# Shaping a minibinder against a Marinobacter ADP-ribosylglycohydrolase

The binder covered a mostly helical surface of an ADP-ribosylglycohydrolase family protein from Marinobacter, a groove lined with hydrophobic side chains, alanines and glycines. The second helix of the 88-residue minibinder lay along it, with the first helix alongside.

Target: MQTYASYASRVRNSLVGGLVTIAPLVFSERLRGTSIPDLQALCREHLALTHPDEGLMQVCDRYVTLLCGLMEGRGEDGIKALLEDAAKGARGLDVAALLKRNLPDNQVVGRMYSPACYISDSWPVVLYLAYKYRNDPWLALRVNTNLGGDNVHRGMVLGALLGLTSDNLANQWFDQLVKHEDIDREIAALIDSANV

Starting binder: RRRRRRRRRRRRRGEDDGGGQERIRELAAEFVRDTLRRGRMTREEMLEEVEEVDEEIEEEIEREVFLMIPAAFFKLAARMKREWLEDQ

Folding the sequences together gives this model.
Amino acid sequence: MQTYASYASRVRNSLVGGLVTIAPLVFSERLRGTSIPDLQALCREHLALTHPDEGLMQVCDRYVTLLCGLMEGRGEDGIKALLEDAAKGARGLDVAALLKRNLPDNQVVGRMYSPACYISDSWPVVLYLAYKYRNDPWLALRVNTNLGGDNVHRGMVLGALLGLTSDNLANQWFDQLVKHEDIDREIAALIDSANV
Amino acid sequence: RRRRRRRRRRRRRGEDDGGGQERIRELAAEFVRDTLRRGRMTREEMLEEVEEVDEEIEEEIEREVFLMIPAAFFKLAARMKREWLEDQ
């Protein structure tokens, strides 16, 4: 049996992939008015079905908090502060100081952090990229992909964050997906389920 | 116990391999659609769906398709932020 828990429990695949389903759940429940603590509890319950890992649960709590905070439509300084605070919770990453060092991305990801799917590395990497490229989401996604490793799962988490930090709504790659209209309908259904 | 009983991923056989990229794109779109749908599932429904994630997508996708999946999550988040702010 091939389950989400099965492949996500494998070392190479495991933990950032678990966060993939969290964003839609957070968004729909937040639109219903669900509080952040109740959201964190709910998301942990869903995540535990596939990824019963305490480290991931702690990252899940932080991801929920960050998503909800970014949804509030903060200005540039507020977005930076939220990402800086989240990064401090990711093994003490001072993301602003790291950027001042002006290192190439492939030195940060690949030398300081592994591009593999271990949450202790993937979460700081996501936050680093989201912070650095918060205003250039298409470059961020390209950089993330070119860094390799578990870039698709990392990219899904990163994409959700960048959709909240950037005013650029043009999405040149989305319209190239086969059946993107079906995906648009699912987004609409998710919104509709929250309004009832 | 629904949506799953009808769609099996093995629908193609004896095809020309010239359609490999199109098949991969279809799997990616299906993965995104199914992931979004889980945001409105109950815990019980989610338990029934959890075995259907196709982790092989990641290893077979060309670089440009790798960008399309994250872009879908960007669109989801941007649209949800808009809905939240309009409700204020």

All structures and binding changes here came from computation, not experiment. Each candidate carried substitutions in the binder and was compared with the parent, the best design up to that point.

## 1. L47E + A77V

L47, on the first helix, grazed target L49, while A77, on the second, nestled against target F27, A160, G163 and L164. The pair gave a large predicted loss, and the candidate could not be placed reliably. Branched valine may have crowded alanine's site, though the new charge at 47 could also have contributed.

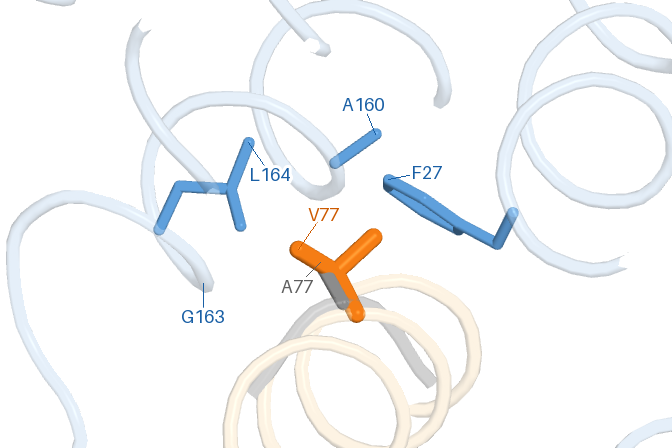
A77V beside target F27, A160, G163 and L164, with the old side chain gray, the new one orange and target residues blue. Here and below, any dashes link polar atoms that lie close in one sampled model; the text goes by what most predictions agree on, which may be fewer bonds.

## 2. V32A + E58R

V32, on the first helix, rested on target I183, and E58, on the second, brushed target H153. A large predicted gain made this the parent. The binder shifted: A32 met target V20 and T21, binder I24 and R25 found new partners, and R58 had no lasting contact. The smaller side chain may have let the first helix reseat, but neither substitution was tried alone.

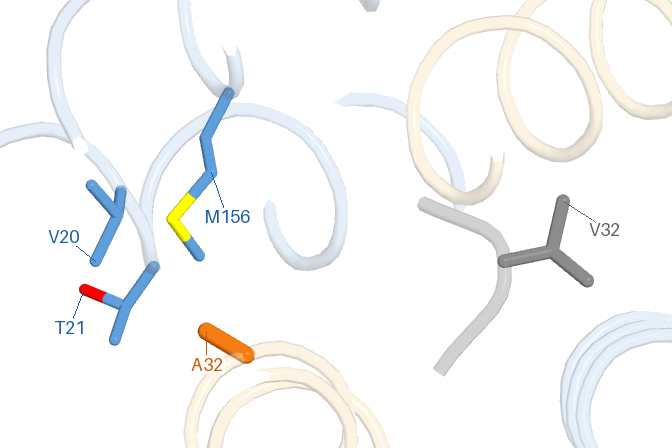
V32A near target V20, T21 and M156, with the old binder laid onto the new pose.

## 3. A71G + L76A

In the second helix, A71 touched target W173 and F174, and L76 lay against target P24, F27 and I187. The predicted loss was large. The pose moved, G71 only skimmed the surface, and A76 kept just I187. Both substitutions removed hydrophobic surface, which probably left the groove underfilled, and glycine also tends to weaken helices.

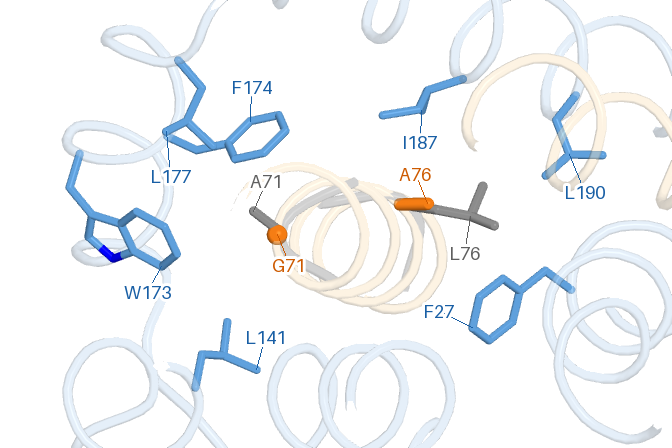
L76A and A71G among target F27, L141, W173, F174 and I187.

## 4. P70K + A78S

P70 sat against target L141 and G155, and A78 against target G163. Together the substitutions brought a large predicted loss, with no dependable pose. Forcing a long, charged lysine into a tight nonpolar site was a plausible cause, although serine's share was unknown.

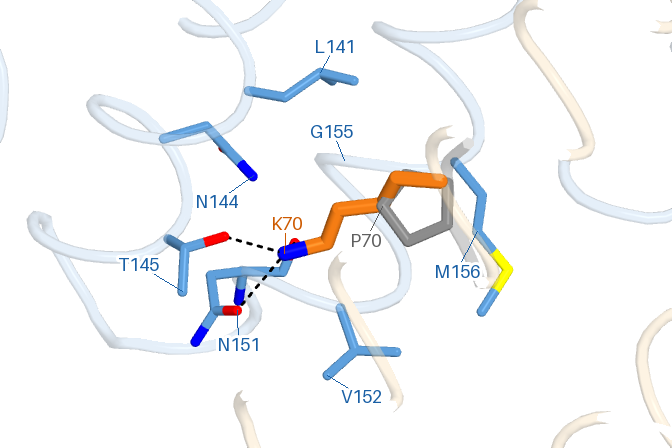
P70K with target L141, T145, V152, G155 and M156.

## 5. A77I + L85I

A77 occupied the hollow at target F27, A160, G163 and L164, while L85, at the helix's end, touched target E72 and G73. Again a large loss was predicted, and no trustworthy complex emerged. L85I merely rearranged a side chain of equal size, so the added bulk at 77 seemed the likelier problem.

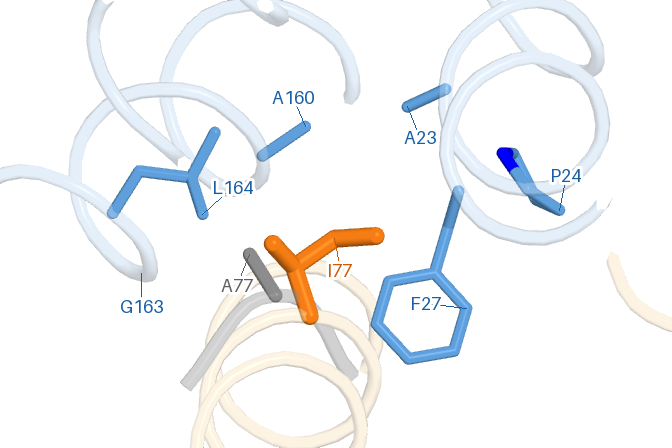
A77I with target P24, F27, A160, G163 and L164.

## 6. A32P + A71L

A32 contacted target V20 and T21, and A71 contacted target W173 and F174. The result was a predicted loss. P32 kept the same partners, but L71 traded its own for target W138, L141 and L177. Leucine may have fitted poorly, or proline may have strained the first helix.

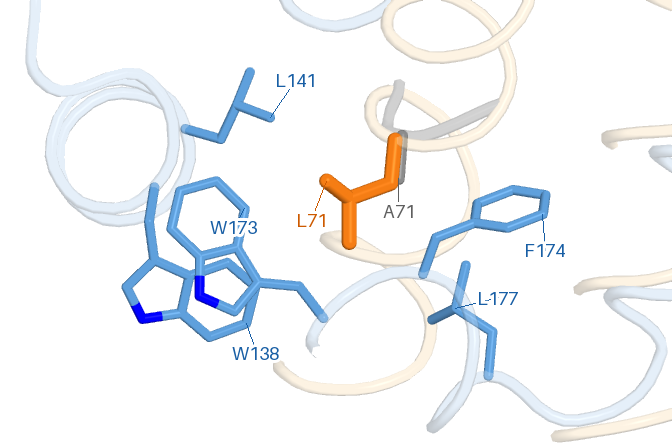
A71L among target W138, L141, W173, F174 and L177.

## 7. R40E + F66N

R40, on the first helix, had no persistent partner in the parent, and F66, on the second, leaned on target T145 and V152. This candidate earned a predicted gain and became the parent. N66 hydrogen-bonded to target N151 while still touching V152, and E40 remained unengaged. An amide probably suited this polar rim better than a phenyl ring, though R40E may have helped indirectly.

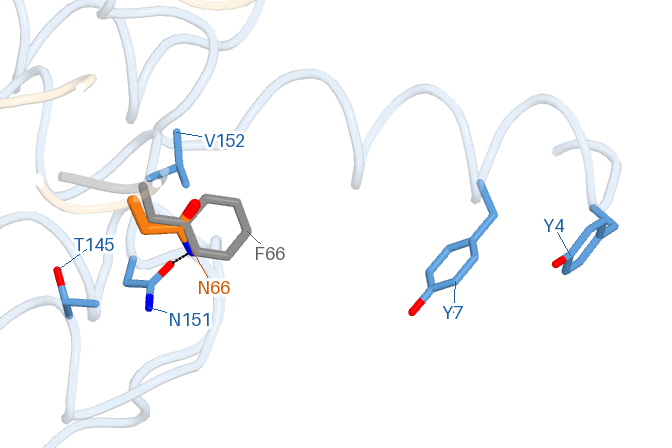
F66N beside target T145, N151 and V152.

## 8. K75R + A77V

K75 lay against target F174 and I187 and formed a salt bridge with target D184, while A77 filled its small hollow. The pair produced a predicted loss. R75 added a salt bridge to target D175 and V77 kept alanine's neighbours, but the binder shifted and its I24 lost contacts. Valine may have found room only by displacing the binder, although arginine's effect was not isolated.

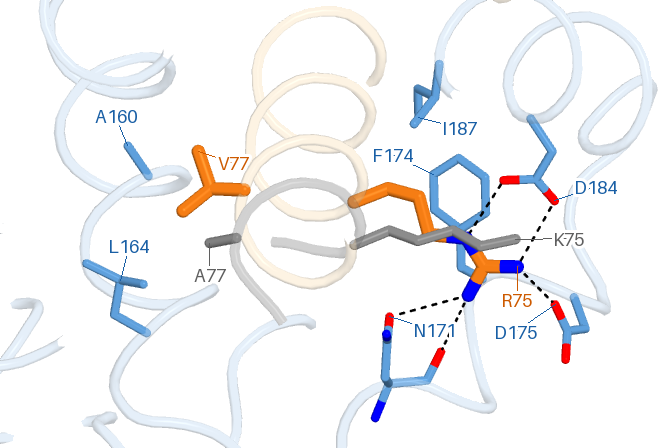
K75R and A77V with target A160, L164, F174, D175 and D184.

## 9. R8Y + R11K

In the binder's N-terminal loop, R8 had no regular contact, while R11 hydrogen-bonded to the backbone of target V196 and sat near the like-charged target R32. Predicted binding was essentially unchanged. Y8 found no partner, and K11 lost the hydrogen bond but stayed beside R32, suggesting that the bond contributed little.

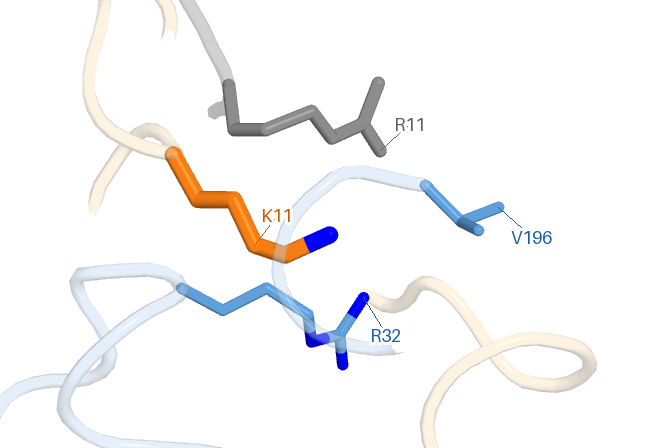
R11K near target R32 and V196.

## 10. A29Q + R79I

A29, on the first helix, grazed target T21, and R79, on the second, lay across target I187 and I191. Neither gain nor loss was predicted. Q29 reached target H46, while I79 retained only I187. Contacts came and went elsewhere too, perhaps cancelling out.

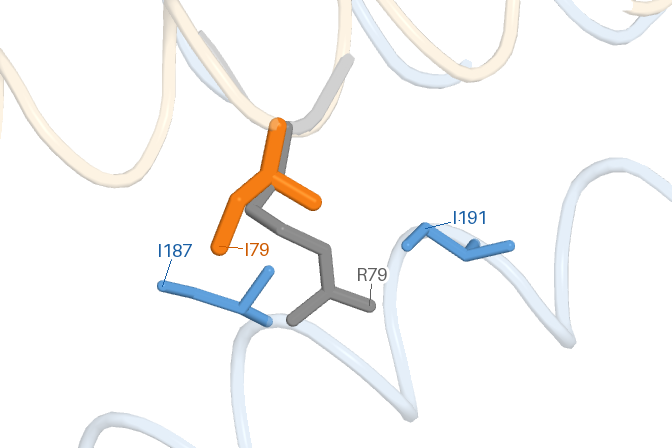
R79I beside target I187 and I191.

## 11. E30N + P70A

E30, on the first helix, pressed against the like-charged target E186, and P70 touched target L141 and G155. The prediction hardly moved. N30 removed the charge pairing but most of the contact too, while A70 kept proline's partners. A small nonpolar side chain apparently sufficed at 70.

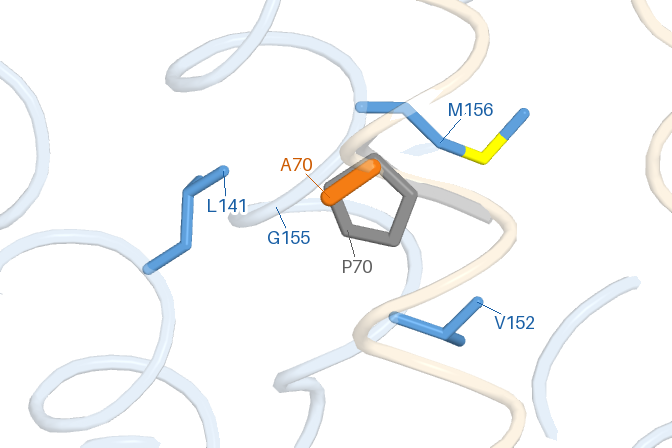
P70A with target L141, V152, G155 and M156.

## 12. R25K + E45G

In the first helix, R25 formed a salt bridge with target E45, and the binder's own E45 touched target V178. Predicted binding stayed level. K25 preserved the bridge and reached target L42, whereas G45 lost its contact. Either positive side chain seemed adequate at 25.

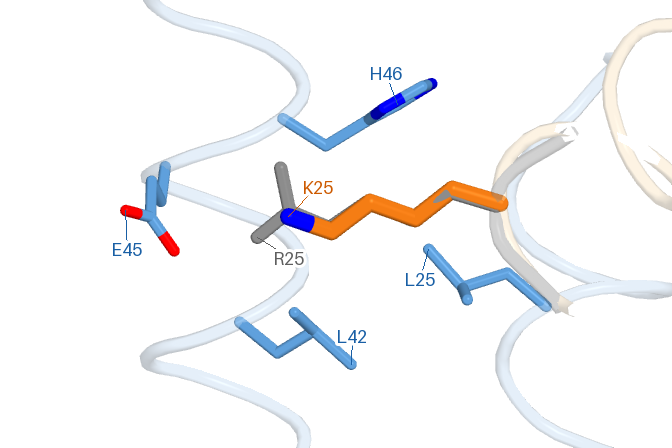
R25K with target L25, L42, E45 and H46.

## 13. Q21N + A77Y

Q21, on the first helix, touched target L42, and A77 faced target F27, A160, G163 and L164. A large predicted loss followed. N21 lost its contact, and Y77 left G163 and L164 for target A23 and P24 as the binder shifted. The ring was probably too big for the hollow, consistent with the other enlargements at 77, although each had a companion substitution.

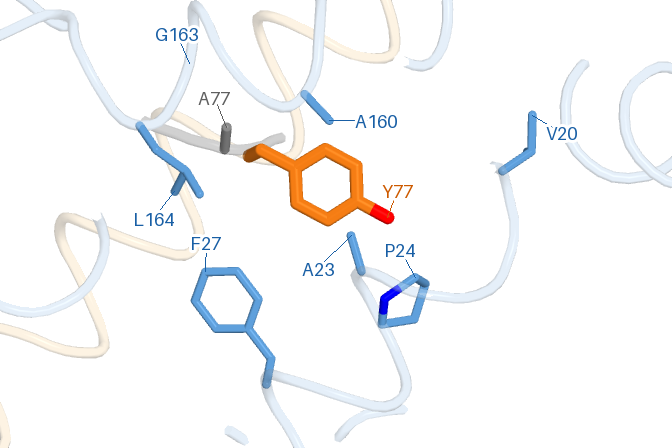
A77Y among target A23, P24, F27, A160, G163 and L164.

## 14. T42S + P70A

T42, on the first helix, rested on target V178 and hydrogen-bonded to its backbone, while P70 met target L141 and G155. No appreciable change was predicted. S42 kept the hydrogen bond and A70 kept both neighbours, so threonine's methyl and proline's ring looked dispensable.

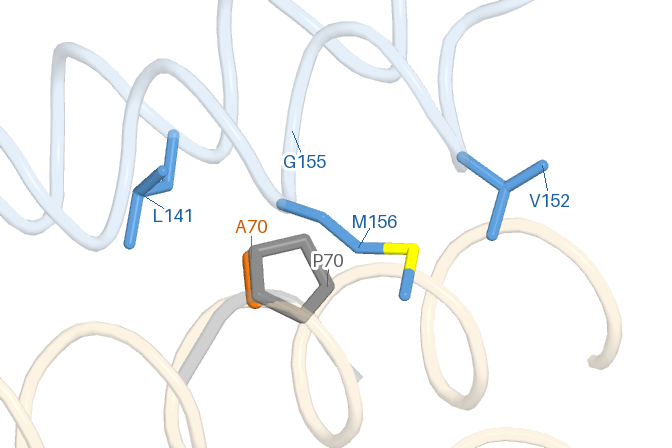
P70A beside target L141, G155 and M156.

## 15. G39R + F73L

G39, on the first helix, brushed target L177, and F73, on the second, covered target P24, M156 and A160. In predicted binding, the candidate matched the parent. R39 reached target V152, and L73 kept M156 and A160 but lost P24. Leucine may have supplied enough hydrophobic surface, or arginine's contact may have compensated.

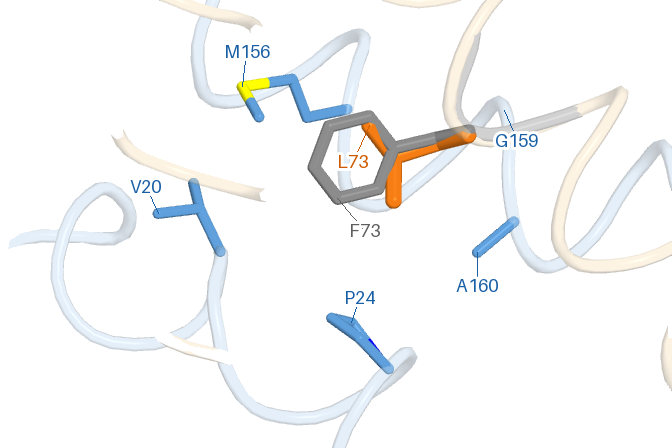
F73L with target V20, P24, M156 and A160.

## The best design

Candidate 7 was best overall, carrying V32A + E58R + R40E + F66N. It showed a large predicted gain over the start, with a confidently modelled interface.

Final binder: RRRRRRRRRRRRRGEDDGGGQERIRELAAEFARDTLRRGEMTREEMLEEVEEVDEEIREEIEREVNLMIPAAFFKLAARMKREWLEDQ

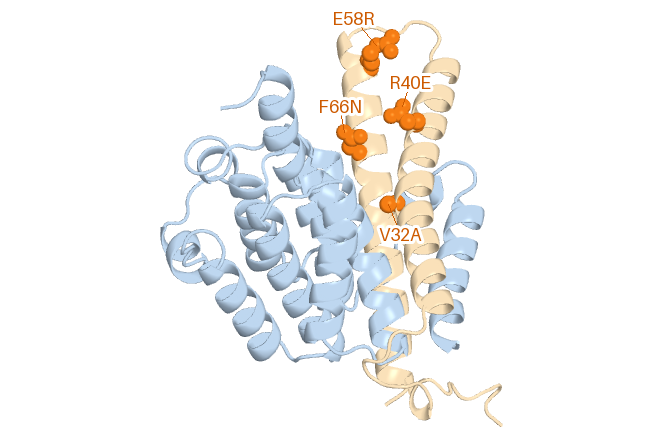
The final complex, with the target pale blue, the binder pale orange and side chains that differ from the start as orange spheres.

## What this target wanted

Because substitutions came in pairs, these preferences were inferences. The binder's second helix carried the modelled interface. The predictions favored alanine at 71 and 77, proline or alanine at 70, leucine at 76, and phenylalanine or leucine at 73. Binder F74, M80 and W84 also made broad hydrophobic contacts but were never varied.

Around that core, the predictions favored alanine at 32 and asparagine at 66 facing target N151, carried along with E40 and R58. The best design also kept K75 near target D184, and either a positive side chain at 25 or a hydroxyl at 42 could be swapped for a similar one without predicted cost.

The substitutions to avoid were those that accompanied predicted losses, chiefly anything tried that was larger than alanine at 77, lysine at 70, glycine or leucine at 71, alanine at 76 and proline at 32.